Side-chain edits to a nanobody against a DjlA-domain protein

The site considered here posed a problem of mixed chemistry. It was largely helical, and its nonpolar side chains lay among acidic and basic ones. Covering nonpolar surface is generally favorable, but covering a charge costs it some of its water, so a binder had to suit both kinds of surface at once. The target was a co-chaperone DjlA N-terminal domain-containing protein from Rhodothermales, possibly represented by a single domain, and the binder was a nanobody of 126 residues. All structures and outcomes below were computed, and no affinity was measured.

Target sequence: MIERDFLLRQVHQLAQVLAAVIGRRGEGDHVEAEEALAEGLQSTLGVRLDRLRAMSRPEVTALVSEDGAVSAEKAVALADVLSEDAEAEGRVRARWLYEAALAVGGPVPFDVQARLDALPEG

Starting nanobody: DVQLVESGGGLVQAGGSLRVSCAASGRTSLIRGTGWFRQAPGKEREFVAAISWPDDSTYYADSVKGRFTISRDSAKNTVYLQMNSLKPEDTAVYYCAAAFVSVPEFYYDEDAYNYWGQGTQVTVSS

A model of the two together, with the target as the first chain:
Amino acid sequence: MIERDFLLRQVHQLAQVLAAVIGRRGEGDHVEAEEALAEGLQSTLGVRLDRLRAMSRPEVTALVSEDGAVSAEKAVALADVLSEDAEAEGRVRARWLYEAALAVGGPVPFDVQARLDALPEG
Amino acid sequence: DVQLVESGGGLVQAGGSLRVSCAASGRTSLIRGTGWFRQAPGKEREFVAAISWPDDSTYYADSVKGRFTISRDSAKNTVYLQMNSLKPEDTAVYYCAAAFVSVPEFYYDEDAYNYWGQGTQVTVSS
């Protein structure tokens, strides 16, 4: 399997999860937004939302790593999704993922720092 | 949610110029890219141009490179497509679309865009 192609498919799927969550929330469907979040994460990463909310920093960082190296694209995409979690535990993991993306030292969207600063510290 | 509204389409003679606009509203802080696509009658929708919001990098289809310029006004959340040296084959409905990802490989792929406008008609007469 071409690792870049698989990575990009996952990033694309995470962006679709984000769109589903904000769409349901914009309609006032908060239960459906939670379901979209949980189903999207399960489908994309094979991880239950309640498990992800309980992960340590190294565990959540591993979810976005390939061969021991953090993928900034995947970290930002997952952080975007988790930043929309109604539960603080998800948003803490989003903060950790944005921090991981910035630590890679390559280019990231410049809005990442602003989003990180708006999230709870863990 | 994100909403996109195109404007500025119309009738123009070959060789002329036209500027179309895409105004974004709603959760615009999530947008990381805007693309323009076009669809002529009986044809599939095709990529025209895209701009990355974080760094204003631009991408163009070969058929429009050198004639079209995409730009962004970040203060107004508006993206423009300046179309110069227009040809009859540029006649199409032009759609803008917003993406939540700033990965260059995705800007050419319409499936990577999460929100779409209703389109604006551009007609180039000879």

Residues are numbered sequentially along each chain, without an antibody numbering scheme. In the starting model, the binder's CDR1 loop met the target's L18 and I22 and the charged D80, E84, D111 and R115. CDR2 lay against the target's P109 and F110, while CDR3 followed the target helix from R4 to I22. Each variant was made from the best design so far and compared with it.

(1) The CDR1 edit L30Y was predicted to bind better. Leucine had touched only the target's nonpolar L18 and I22. Tyrosine kept L18, reached the target's D80, E84 and R115, and hydrogen-bonded to E84. A ring tipped with a hydroxyl plausibly suited this boundary between nonpolar and charged surface. Nearby, the binder's F100 gained the target's A15, and its Y115 shifted from I22 to A19. The edit was carried forward.

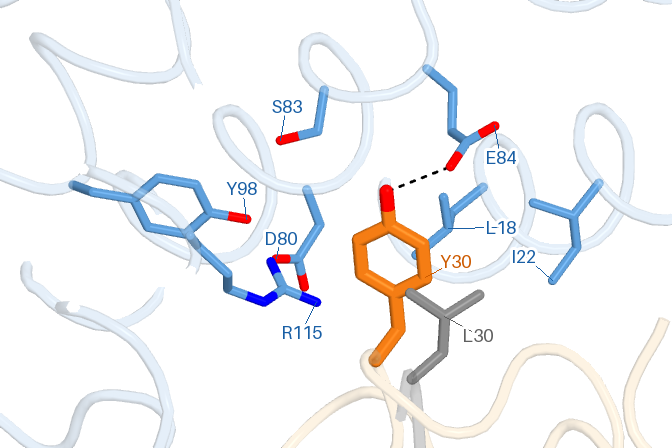
L30Y is shown with the old side chain in gray, the new one in orange and target residues, including L18, I22, E84 and R115, in blue. The close-ups each come from a single predicted structure, whose polar contacts are dashed; the discussion ignores those that don't recur across predictions.

(2) With Y30G, the nanobody was predicted to bind far worse. Tyrosine had spanned the target's L18, D80, E84 and R115, whereas the glycine variant could not be placed on the target with confidence, so its contacts could not be described. Removing the side chain probably took away an anchor and may also have loosened CDR1. Y30 was retained.

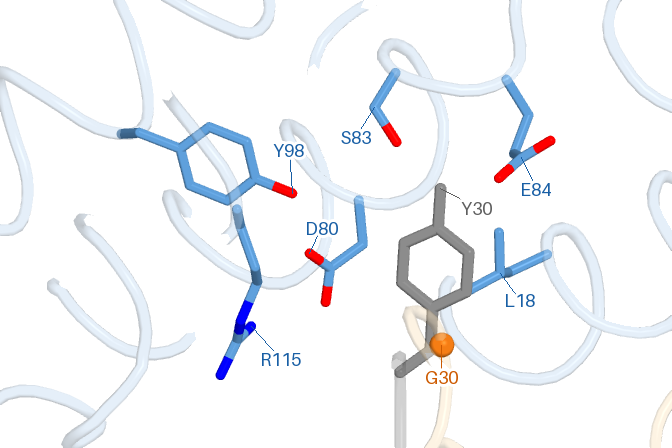
Y30G is shown near the target's L18, D80, E84 and R115.

(3) Y115I, in CDR3, was predicted to bind far worse. Tyrosine had rested against the target's A19, which isoleucine only grazed. Contacts also changed in CDR1: the binder's R32 lost its salt bridge to D80, Y30 left the target's R115, and R27 left I22 and came near the like-charged R25. New hydrogen bonds from the binder's D1 and Y30 evidently did not compensate. The tyrosine may therefore have helped to position the loops, and it was kept.

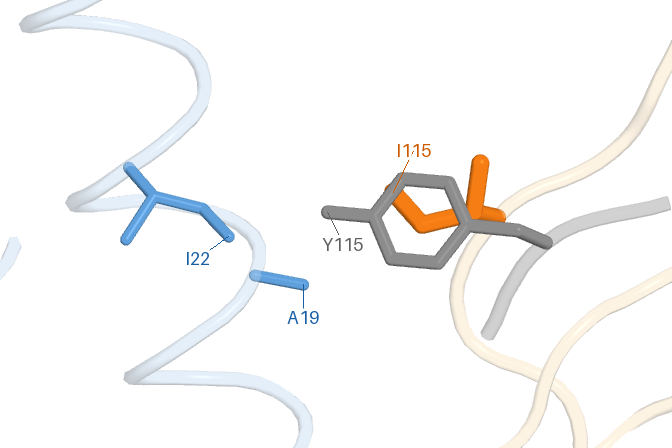
Y115I is shown beside the target's A19 and I22.

(4) The neighboring edit N114Q gave a variant predicted to bind better. Asparagine had made only glancing contact with the target's A15, Q16 and A19, but glutamine settled against A15 and A19. Its extra methylene probably supplied the reach to cover these small side chains while keeping a polar end for the solvent. The best design so far now carried Y30 and Q114.

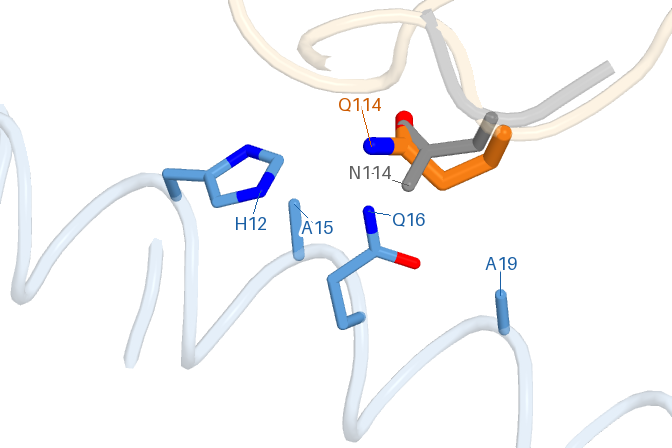
N114Q is shown with the target's H12, A15, Q16 and A19.

(5) Combining Y30L with Q114V produced a nanobody predicted to bind worse. In the best design so far, Y30 touched the target's L18 and I22 as well as the charged patch, and hydrogen-bonded to E84 and R115. Leucine preserved only the nonpolar contacts. Valine covered the target's A15 and A19, as glutamine had, and added Q16, while the binder's F100 lost A15. The missing hydrogen bonds were a plausible cause, although this pair alone could not separate the edits. Neither was kept.

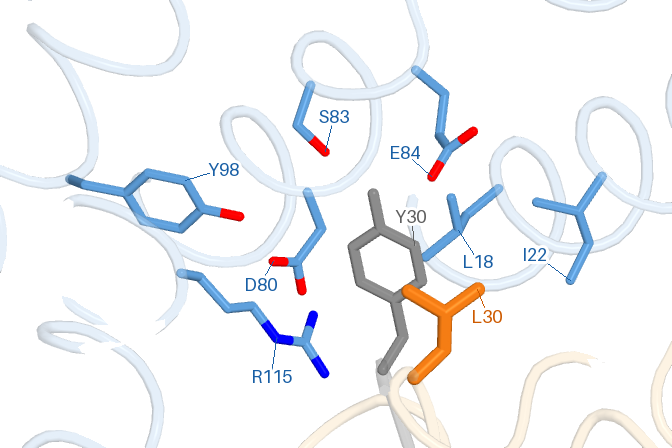
The Y30L edit of this pair is shown among the target's L18, I22, E84 and R115.

(6) E110P, in CDR3, was predicted to bind about as well as the best design so far. Neither glutamate nor proline made a lasting contact with the target, which probably explained why losing a charge and constraining the backbone mattered so little. The edit was not adopted.

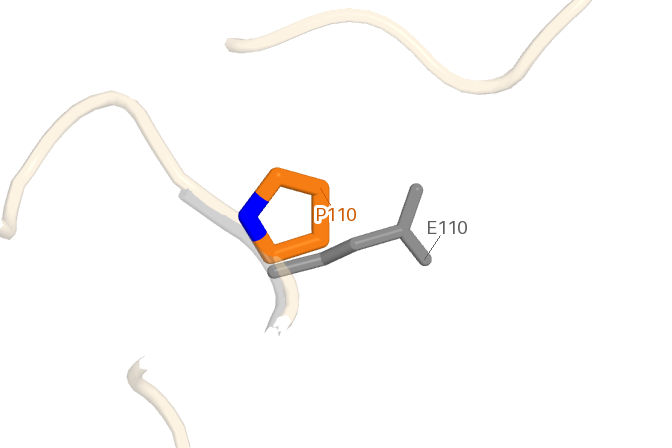
E110P is shown with no target residue close enough to be drawn.

(7) After the CDR1 edit R27H, the nanobody was predicted to bind worse. Arginine had lain against the target's I22 and formed a salt bridge with E84, and histidine kept only the I22 contact. Being shorter and mostly uncharged at neutral pH, histidine was presumably a poor partner for the carboxylate. R27 stayed.

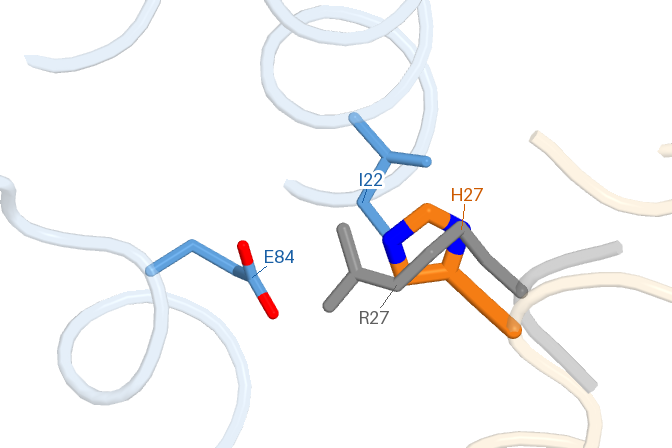
R27H is shown with the target's I22 and E84.

(8) P54Q, in CDR2, left predicted binding essentially unchanged. Glutamine touched the target's P109 just as proline had, suggesting that this contact did not require the proline ring. The design kept P54.

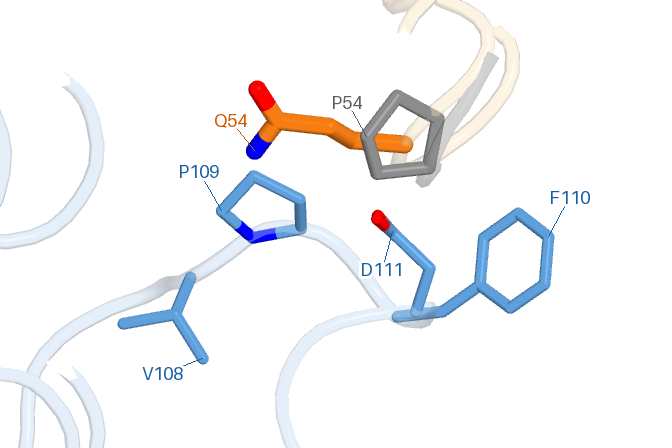
P54Q is shown beside the target's V108, P109, F110 and D111.

(9) The variant carrying Y30Q was predicted to bind far worse. Glutamine still touched the target's L18 and I22 and hydrogen-bonded to E84 and R115, but it lacked tyrosine's broader packing against D80, E84 and R115. Hydrogen bonds alone thus seemed insufficient, and a flexible amide probably could not replace the rigid, nonpolar bulk of the ring. Tyrosine remained in place.

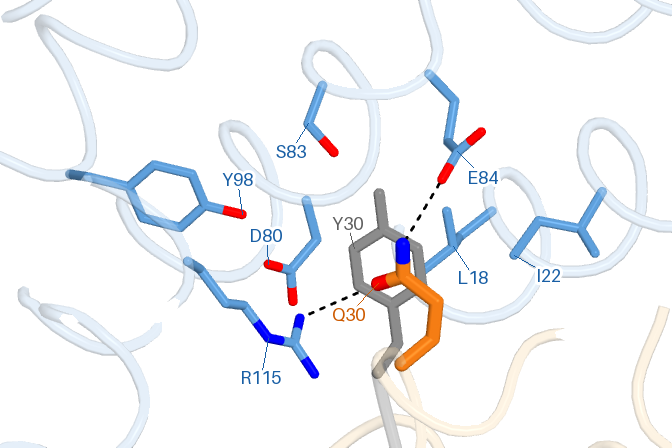
Y30Q is shown among the target's L18, I22, D80, E84 and R115.

(10) S29L in CDR1 and F106L in CDR3 were together predicted to bind worse. Serine had hydrogen-bonded to the target's R115, which leucine could do only through its backbone. At position 106, phenylalanine had covered the target's L8 and H12, while the smaller leucine reached only L8. The binder's Y30 also lost I22, and its E105 lost L8. Either edit could have been responsible, and both were discarded.

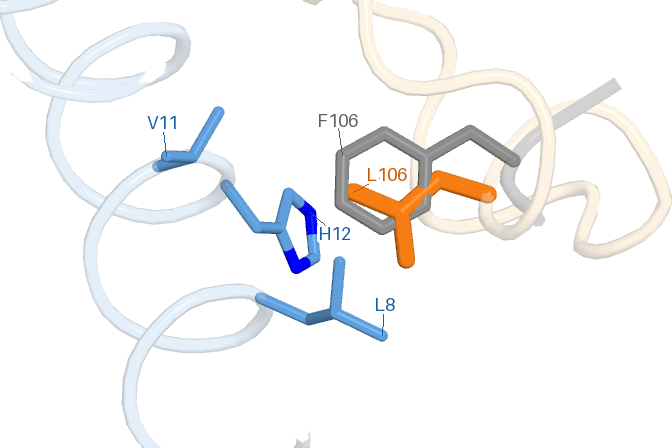
F106L is shown against the target's L8, V11 and H12.

(11) The pair D55S, in CDR2, and A112G, in CDR3, was predicted to bind worse. Position 55 had no persistent target contact with either side chain, and position 112 only brushed the target's H12 before and after. Apart from the binder's Y30 losing I22, the contacts offered little explanation. The pair was dropped.

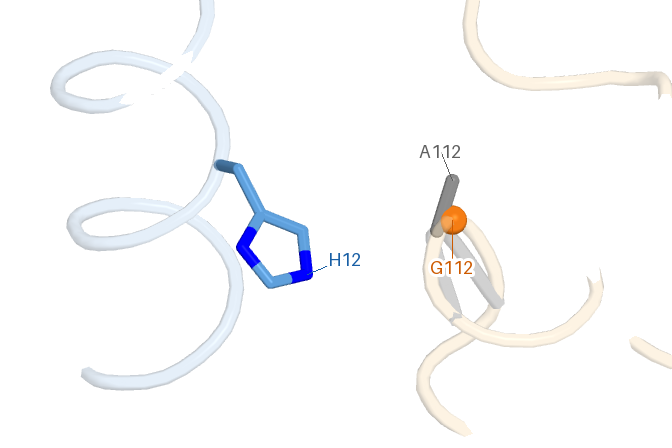
A112G is shown near the target's H12.

(12) When R27P was combined with the CDR3 edit F100Y, the nanobody was predicted to bind far worse. Proline kept the target's I22 but gave up the salt bridge to E84. Tyrosine covered the same nonpolar patch as phenylalanine, the target's A15, L18, A19 and I22. The binder's R32 lost P109, although Y30 and Q114 gained contacts with S83 and Q16, respectively. The lost salt bridge echoed R27H, but a constrained backbone or a poorly accommodated hydroxyl could also have contributed. Neither edit was carried forward.

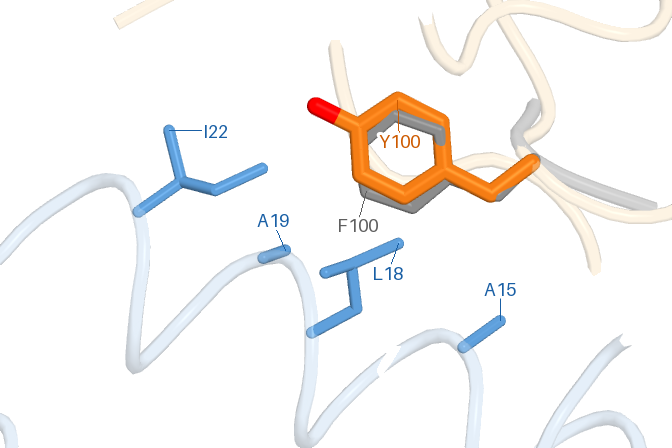
F100Y is shown over the target's A15, L18, A19 and I22.

(13) Y30L on its own was predicted to bind worse. Leucine again held the target's L18 and I22 while giving up the charged patch and the hydrogen bonds to E84 and R115. This edit could therefore have accounted for the decline in variant 5. Since leucine fared less badly than glutamine, position 30 appeared to need nonpolar bulk first, with tyrosine adding reach and a polar tip. Y30 was kept.

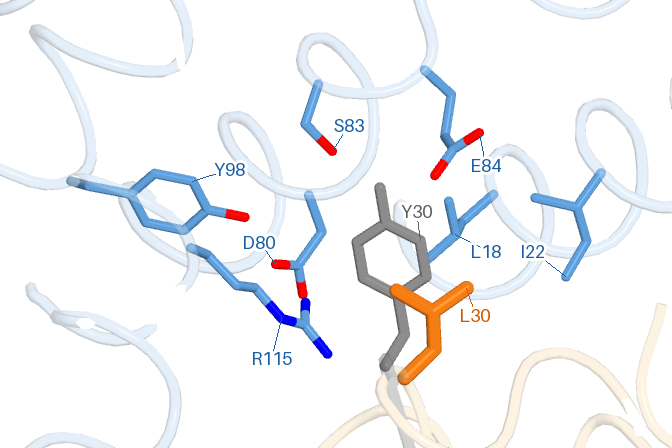
The single edit Y30L is shown with the target's L18, I22, D80, E84 and R115.

(14) G33A in CDR1, together with Y108R in CDR3, was predicted to bind better. Neither position held a stable target contact before or after, so the contacts did not explain the gain. Alanine might have steadied its loop, or arginine might have complemented the target's overall negative charge, but neither edit was tested alone. Both were carried forward.

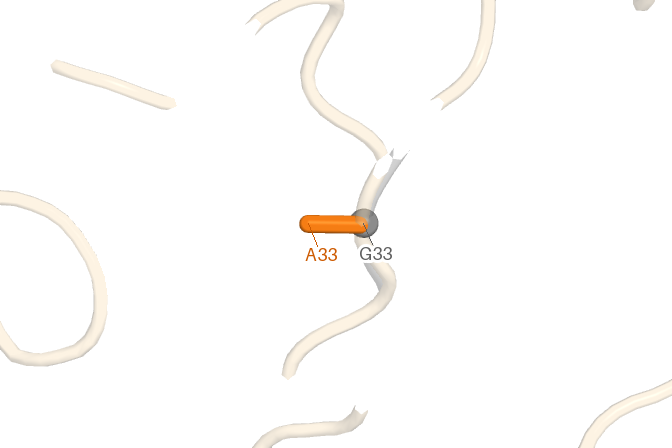
G33A is shown without target residues, none being close enough to draw.

(15) S29G with F100N was predicted to bind worse. Glycine preserved the backbone hydrogen bond to the target's R115 but lost the one from the serine side chain. Asparagine kept the target's L18 and hydrogen-bonded to the backbone of A15, yet left A19 and I22, which phenylalanine had covered. The binder's V103 gained L8. A small amide seemed a poor match for this nonpolar patch, though the serine's loss may also have mattered. Both edits were set aside.

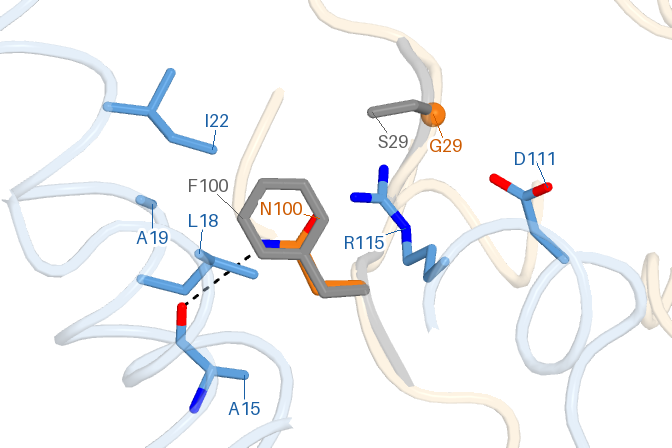
F100N and S29G are shown with the target's A15, L18, A19, I22, D111 and R115.

The best design overall was variant 14, which carried L30Y, G33A, Y108R and N114Q. It was predicted to bind far better than the starting nanobody, and its interface was modelled with confidence.

Final nanobody: DVQLVESGGGLVQAGGSLRVSCAASGRTSYIRATGWFRQAPGKEREFVAAISWPDDSTYYADSVKGRFTISRDSAKNTVYLQMNSLKPEDTAVYYCAAAFVSVPEFYRDEDAYQYWGQGTQVTVSS

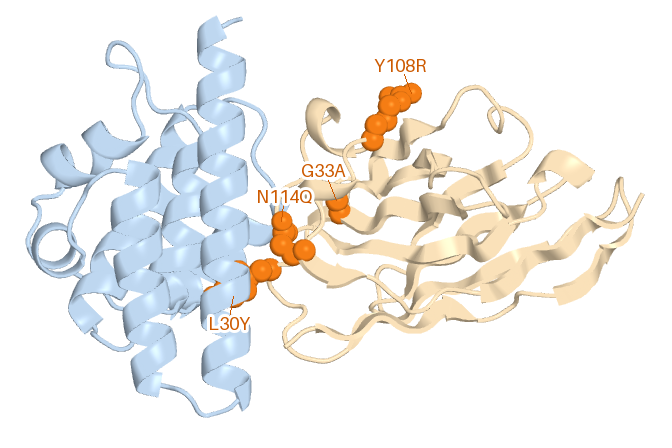
The whole final complex is shown with the target in pale blue, the binder in pale orange and side chains that differ from the start as orange spheres.

For this target, the predictions favored nonpolar coverage of the helix, bordered by well-placed polar groups. The clearest preference was for tyrosine at binder position 30, joining the target's L18 and I22 to E84 and R115. They also favored arginine at 27 to pair with the target's E84, glutamine over asparagine at 114 to cover A15 and A19, and tyrosine over isoleucine at 115. Paired edits gave weaker support for keeping the binder's S29, F100 and F106 and for adding A33 with R108. The salt bridges from the binder's R32 to the target's D80 and D111, and from its E105 to R4, were present in the final model but were never tested directly. Binder positions 54 and 110 tolerated the edits tried. The changes to avoid, on these predictions, were replacing the ring at 30 or 115 with a smaller side chain and removing the positive charge that faced E84.